# Designing a minibinder for ribosomal protein bL21

An arginine, flanked by an asparagine and a glutamine, marks this site on large ribosomal subunit protein bL21 from a Planctomycetota bacterium. All structures and binding effects described here are computed, not measured.

Target: MYAVIQDRNRQYKATAGERLTLDRAEHEVGATFEMPVLLVSDGATVKVGAPFVAGAKAVCKVVSHTRGDKITVGKFKRRKHMTNRRKGFRAELTVIEVVSINA

Starting binder: GPEDDYEVRLEVNPVRDSDGEERALAELELRRKRLGRPTTLFVLLPPDASRDEARRAVARKQYNMIRSDPDAAALRILERLMQ

Backbone model:
């Protein structure tokens, strides 16, 4: 059984006991919080929310805050007095554990 | 290129909704091959949607949701998948 949650601009497949990596959240490490769910599936049958499934929540716990891998953004071009440089970016992220899906 | 650093997974599975109606549940996942975070989206479609129709529908929706994301490689992959 899993639930689909949406946080900001992303959706996630939430399964009890598994971890998800969200965009940086304001919750402290160790904090527990609930997220509304868009869909609950047992694999063959789905409950679809409008937009949220009534009476269903994903219970989550903050595991850590971290940064994502460095990625290149924008275009680089060589200047006559500089070496080639790439602009790097690392997303601020929050790892959570899905404690339970209460559906 | 940077697209070579991604894995793309599309699953389209038959499901039934709570009214007993058949649907196709499409899941598109983009994962940077190393330790990158996957980007995933789910779309419910009519049960007779082809795999190509499902791919384009989910890719379009995901593109629109993340277009402000600084990951240009993911956006280019989604543009191709929408074709």
């Amino acid at each position: 059984m899993y639930a689909v949650i949406q946080d900001r601009n992303r959706q996630y497949k939430a399964t009890a006991g598994e971890r998800l990596t969200l965009d940086r959240a304001e919750h402290e490490v160790g904090a527990t919080f609930e997220m509304p769910v868009l869909l609950v599936s047992d694999g063959a049958t789905v409950k679809v929310g409008a937009p949220f499934v009534a009476g269903a929540k994903a219970v989550c716990k903050v595991v850590s805050h971290t940064r994502g891998d460095k990625i290149t953004v924008g275009k680089f071009k060589r200047r006559k007095h500089m070496t080639n440089r790439r602009k790097g970016f690392r997303a601020e992220l929050t790892v959570i554990e899905v404690v339970s899906i209460n559906a | 290129g940077p697209e070579d650093d991604y894995e793309v997974r599309l699953e389209v599975n038959p499901v039934r909704d709570s009214d007993g109606e058949e649907r196709a549940l499409a899941e598109l996942e983009l994962r940077r091959k190393r330790l990158g975070r996957p980007t995933t989206l789910f779309v419910l479609l009519p049960p007779d949607a082809s795999r190509d129709e499902a791919r384009r529908a989910v890719a379009r929706k995901q593109y629109n949701m993340i277009r402000s994301d600084p990951d240009a490689a993911a956006l280019r992959i989604l543009e191709r998948l929408m074709q």

That arginine is the target's Arg10, and it faces the binder's third strand. Each candidate modifies the running best, initially the starting binder, and its substitutions carry forward only if it takes over that role.

## The first and third strands

What happens with Val15 to Ile, Asp17 to Tyr, Ser18 to Trp and Thr39 to Glu? The binder's Val15 rests against target Val46, Asp17 grazes it and Ser18 pairs with its backbone, while Thr39 hydrogen-bonds to target Arg10. The set is computed to be strongly unfavorable. No reliable binding arrangement emerges, and no single substitution can be blamed.

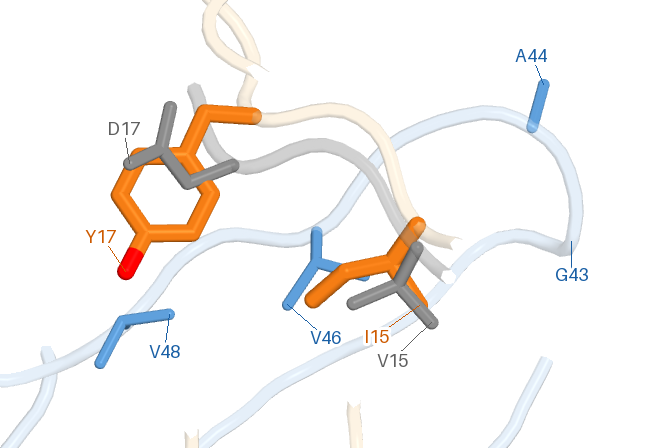
Asp17 to Tyr and Val15 to Ile near target Ala44, Val46 and Val48, with old side chains gray, new ones orange and target residues blue. Each close-up shows one of several predicted models, with close polar atoms joined by dashes; only those that persist from model to model count as bonds in the text.

How do Val15 to Leu, against target Val46, and Pro38 to Leu, just within reach of target Arg10, fare? They are computed to be unfavorable. Leu15 keeps its packing, but the binder loses hydrogen bonds to the target backbone at Ala44 and Thr21, which may explain the cost.

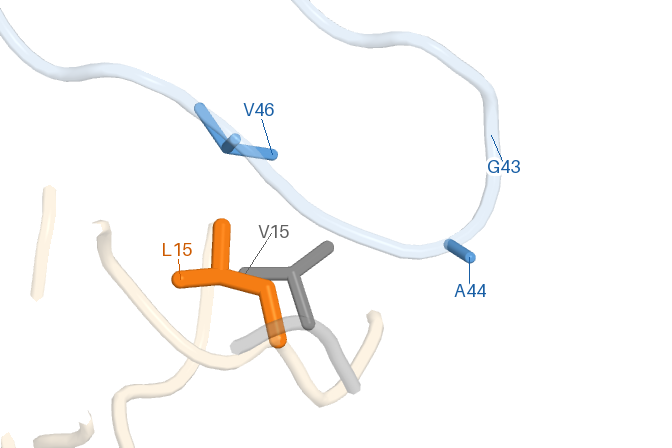
Val15 to Leu near target Gly43, Ala44 and Val46.

What about Val15 to Thr alone, again facing target Val46? This too is computed to be unfavorable. Thr15 keeps that contact and hydrogen-bonds to the backbone of target Ala44, but contacts elsewhere disappear, including binder Glu27's salt bridge to target Lys13. A polar side chain may suit this spot less well than valine.

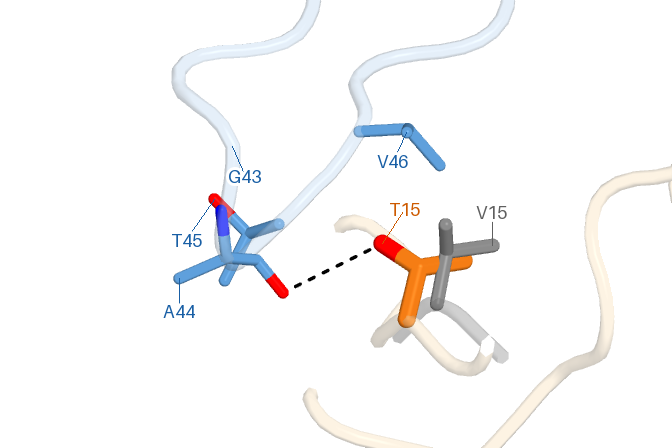
Val15 to Thr near target Ala44, Thr45 and Val46.

What follows from Leu35 to Ala, Arg37 to Tyr, Thr40 to Ser and Leu44 to Lys? Leu35 and Thr40 hardly meet the target, but Arg37 forms a salt bridge with its Asp23, and Leu44 packs against its Leu39 and Val48. The candidate is computed to be strongly unfavorable, with no dependable placement. Removing a salt bridge and putting charge on a nonpolar patch are both plausible causes.

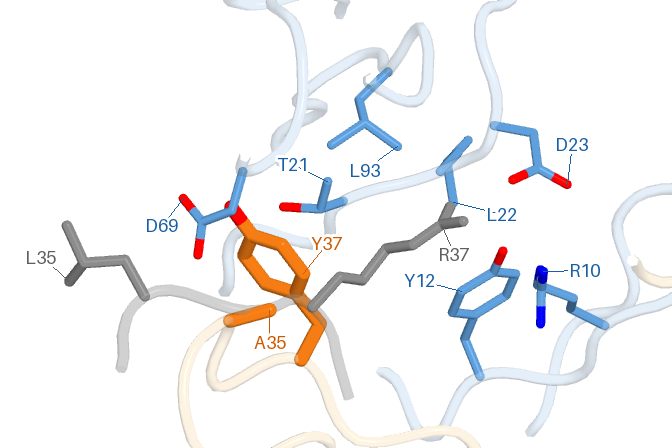
Arg37 to Tyr and Leu35 to Ala near target Arg10, Asp23, Asp69 and Leu93.

What does Pro38 to Asn do, where the proline only brushes target Arg10? It is computed to be favorable and becomes the running best. Asn38 makes a backbone hydrogen bond with that arginine, and the binder's preceding loop gains contacts with target Gly68 and Asp69. Removing proline may free the backbone, though leucine did not help when paired with Val15 to Leu.

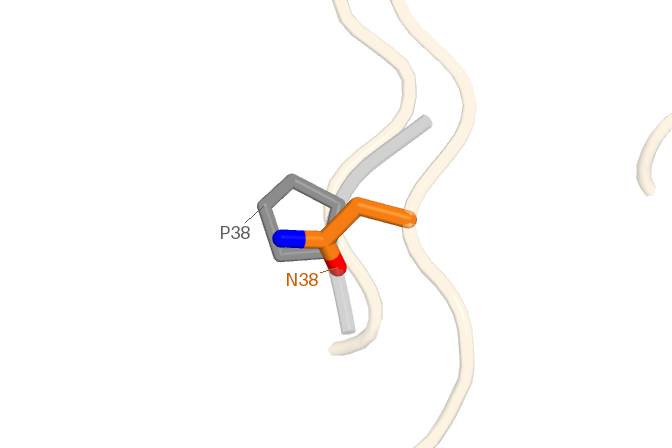
Pro38 to Asn, with no target residue close enough to draw.

How does the binder take Val15 to Gly, Arg34 to Leu, Arg37 to Leu and Phe42 to Pro? Their target partners include Val46, Asp69, Asp23 and Val4, respectively. Together they are computed to be strongly unfavorable, and no convincing complex forms. Lost packing, a lost salt bridge and strands weakened by glycine and proline could all contribute.

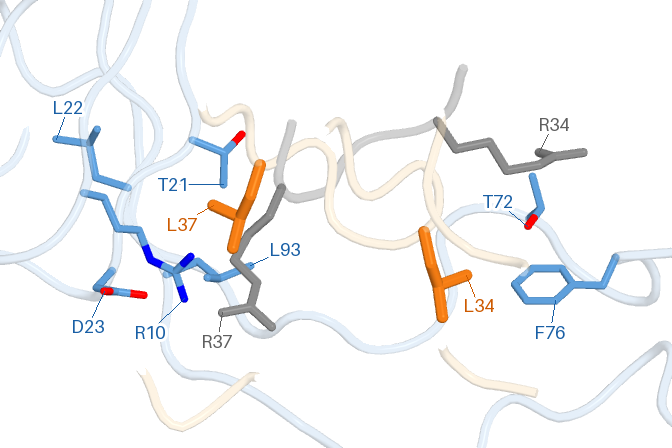
Arg37 to Leu and Arg34 to Leu near target Arg10, Asp23, Phe76 and Leu93.

What comes of Arg16 to Ile, whose backbone pairs with target Ala44 and Val46? The effect is computed to be about neutral, so arginine stays. Both hydrogen bonds persist, suggesting that the backbone matters more here than the side chain.

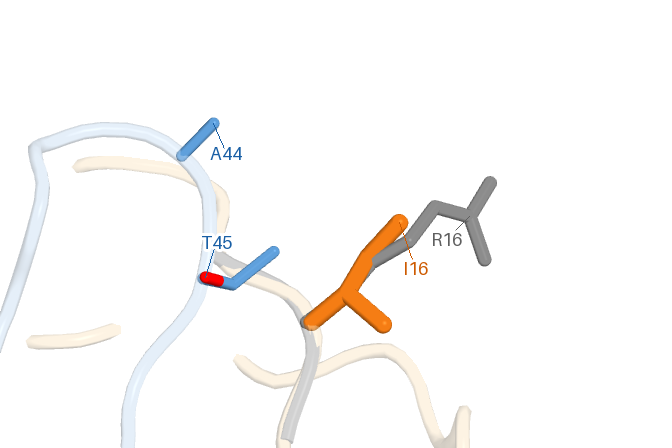
Arg16 to Ile near target Ala44 and Thr45.

## The helix, loops and neighboring strands

What about Pro14 to Tyr with Met65 to Thr? Pro14 skims target Gly43 and Ala44, and Met65, in the helix, has a backbone hydrogen bond with target Asn9. The pair is computed to be strongly unfavorable. Tyr14 finds no stable partner, Thr65 keeps its bond, and binder Leu35 loses one to target Asp69. These modest changes do not explain so large a drop.

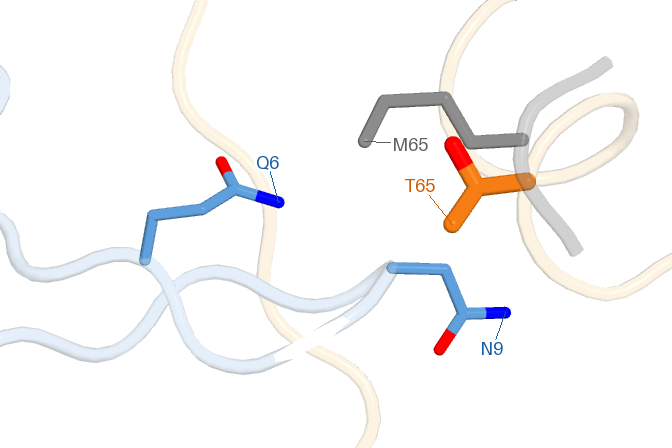
Met65 to Thr near target Gln6 and Asn9.

How do Arg16 to Pro and Pro70 to Val fare? Arg16 pairs with the target backbone, and Pro70, in a loop, leans on target Phe89. This candidate is also computed to be strongly unfavorable. Pro16 touches target Thr45, but backbone pairing vanishes at binder positions 16 and 18, probably because proline has no amide hydrogen to donate. Val70 loses its packing, which may add to the cost.

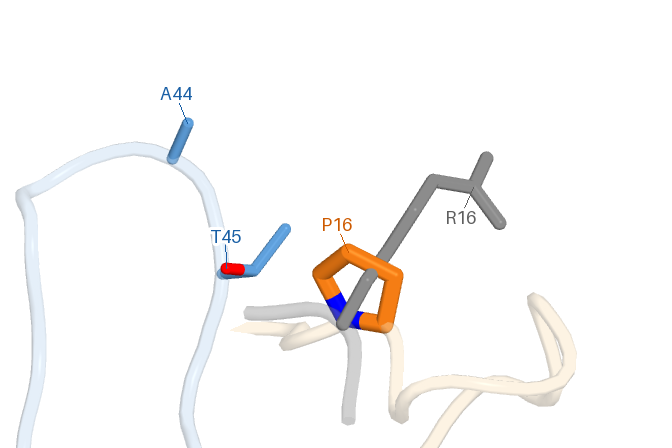
Arg16 to Pro near target Ala44 and Thr45.

What happens with Glu27 to Tyr and Thr39 to Asp? Glu27, on the second strand, forms a salt bridge with target Lys13, while Thr39 now only grazes target Arg10. The result is computed to be strongly unfavorable. Tyr27 merely packs against the lysine, and Asp39 gains a salt bridge to the arginine. That gain apparently cannot offset the lost bridge and the lost contacts with target Gly68 and Asp69.

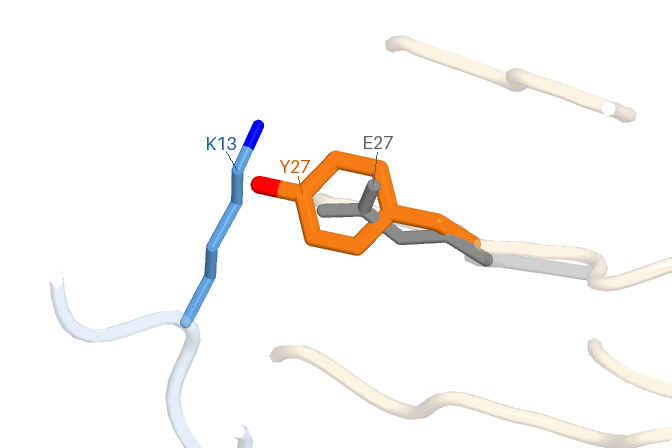
Glu27 to Tyr near target Lys13.

## The third strand and the loop before it

What do Leu35 to Val and Leu41 to Asn bring? Leu35 touches target Gly68 and hydrogen-bonds to target Asp69, and Leu41 lies against target Gln11. Computed to be favorable, this candidate becomes the running best. Val35 retains one hydrogen bond, Asn41 keeps its contact, and binder Glu27 switches from target Lys13 to Tyr2. With gains and losses mixed, the reason is unclear.

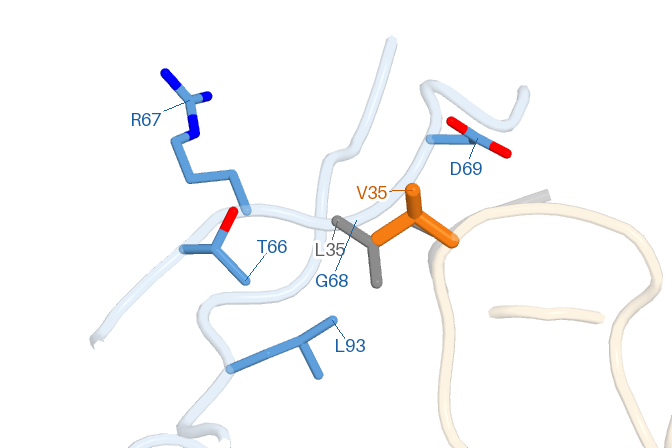
Leu35 to Val near target Gly68, Asp69 and Leu93.

What follows from Arg32 to Gln, Val35 to Ile, Thr40 to Val and Asn41 to Ala? Arg32 scarcely reaches the target, Val35 bonds to its Asp69, Thr40 pairs with its Gln11 backbone and touches its Lys13, and Asn41 rests on its Gln11. The set is computed to be favorable and becomes the running best. Val40 keeps the backbone bond and nestles among target Val4, Gln11, Tyr12 and Lys13, while Ile35 meets target Gly68 and Leu93. Gln32 and Ala41 make little or no contact. Binder Leu25 also reaches target Leu39, and binder Glu29 forms a salt bridge with target Lys13. Better nonpolar packing probably helps, though no substitution is tested alone.

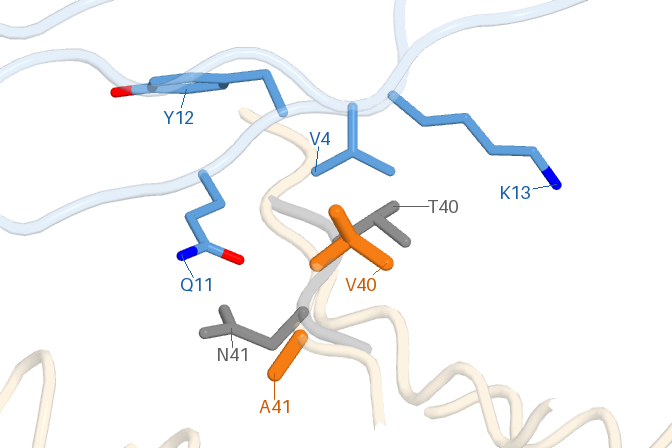
Thr40 to Val and Asn41 to Ala near target Val4, Gln11, Tyr12 and Lys13.

How about Ile35 to Thr, Val40 to Phe, Ala41 to Ser and Ser68 to Gly? The first two positions supply the packing just described, while the others have little or no contact. The combination is computed to be unfavorable. Thr35 loses target Leu93, Phe40 stops packing against target Gln11, and the binder's Leu25 and Glu29 contacts disappear. The bulky ring may push the surfaces apart.

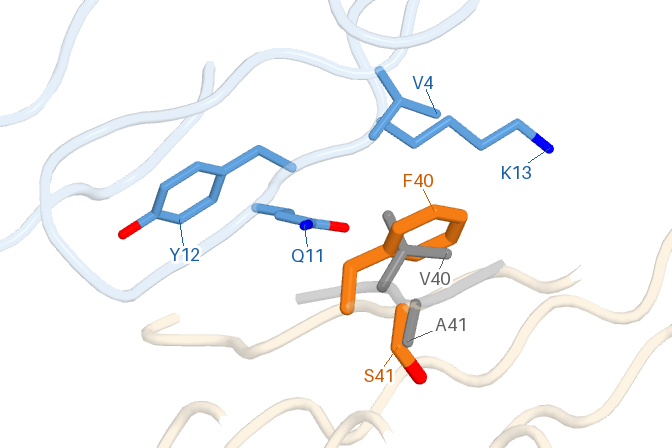
Val40 to Phe and Ala41 to Ser near target Val4, Gln11, Tyr12 and Lys13.

What does Asn38 to Ser do, now that the asparagine only skims target Gln11 and Tyr12? It is computed to be roughly neutral and is not kept. Ser38 is equally peripheral, and losing binder Glu29's salt bridge has no evident cost.

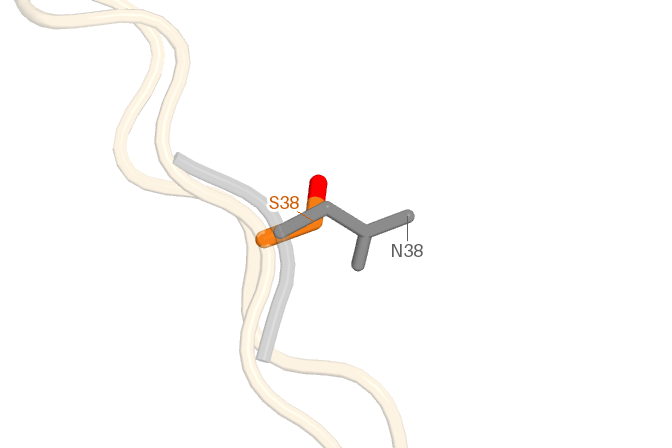
Asn38 to Ser, with no target residue close enough to draw.

What comes of Asn38 to His, at that same lightly touching position, with the binder's Asp69 to Ser? This aspartate forms a salt bridge with target Arg10. The pair is computed to make little difference, and the running best stands. Both new residues only brush the target, and the binder's Asp69 and Glu29 bridges are gone, so neither seems essential.

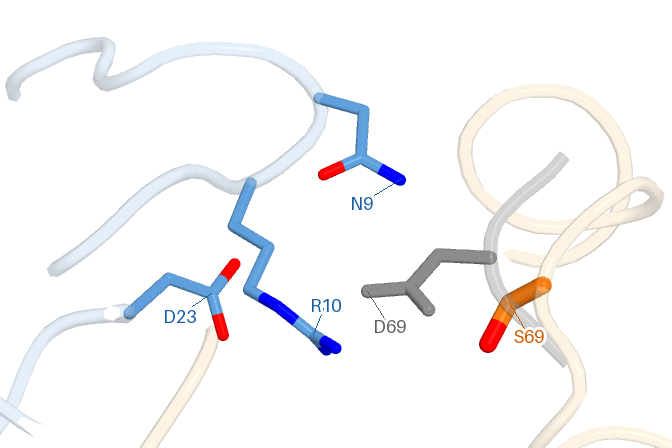
Binder Asp69 to Ser near target Asn9, Arg10 and Asp23.

How do Ile35 to Thr and Val40 to Phe fare by themselves? Ile35 covers target Gly68 and Leu93, and Val40 sits among target Val4, Gln11, Tyr12 and Lys13. They are computed to be unfavorable. Thr35 retains only target Leu93, Phe40 keeps its backbone bond but packs against fewer residues, and the binder's Leu25 and Glu29 contacts vanish again. Polarity at 35, bulk at 40 or both may be responsible.

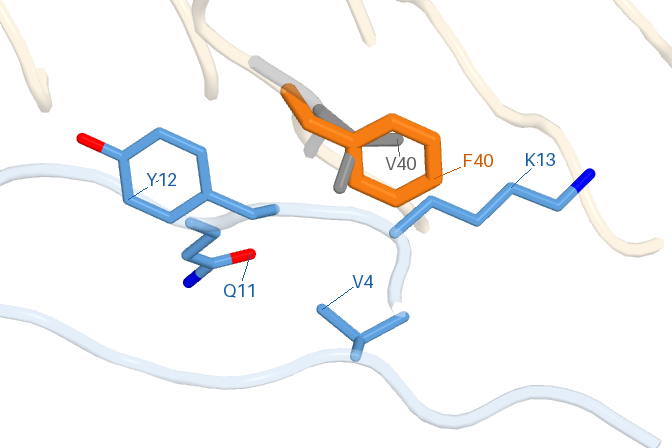
Val40 to Phe near target Val4, Gln11, Tyr12 and Lys13.

## The whole interface

The best design overall differs from the start by Arg32 to Gln, Leu35 to Ile, Pro38 to Asn, Thr40 to Val and Leu41 to Ala. It is computed to be far more favorable, with a confidently predicted interface.

Final binder: GPEDDYEVRLEVNPVRDSDGEERALAELELRQKRIGRNTVAFVLLPPDASRDEARRAVARKQYNMIRSDPDAAALRILERLMQ

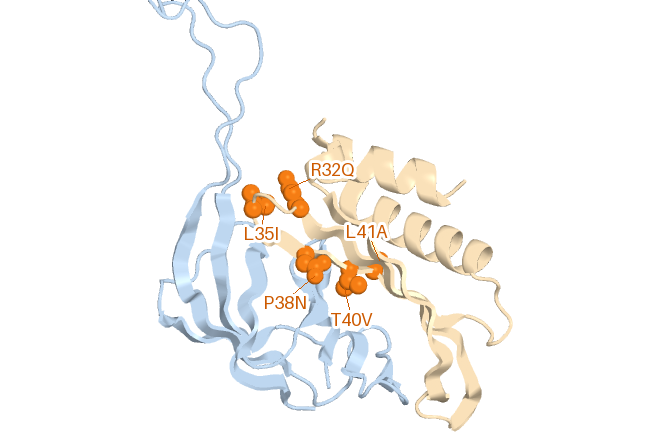
The final complex, with the target pale blue, the binder pale orange and side chains that differ from the start as orange spheres.

The predictions favor a binder that pairs backbones in two places: positions 16 and 18 with target Ala44 and Val46, and position 40 with target Gln11. Nonpolar side chains surround these bonds, with valines at binder positions 15 and 40, isoleucine at 35, and Leu25, Phe42 and Leu44 over the target patch of Val4, Leu38, Leu39 and Val48. The favored design also keeps Arg37 against target Asp23 and Glu27 against target Tyr2, although neither was changed alone. Binder position 38 accepts asparagine, serine or histidine, and the salt bridges from binder Glu29 and Asp69 appear optional.

The predictions argue against threonine at binder position 15. From combined substitutions, and so less certainly, they also disfavor new prolines in the pairing strands, charge on the nonpolar patch, and a polar residue at 35 together with a large ring at 40.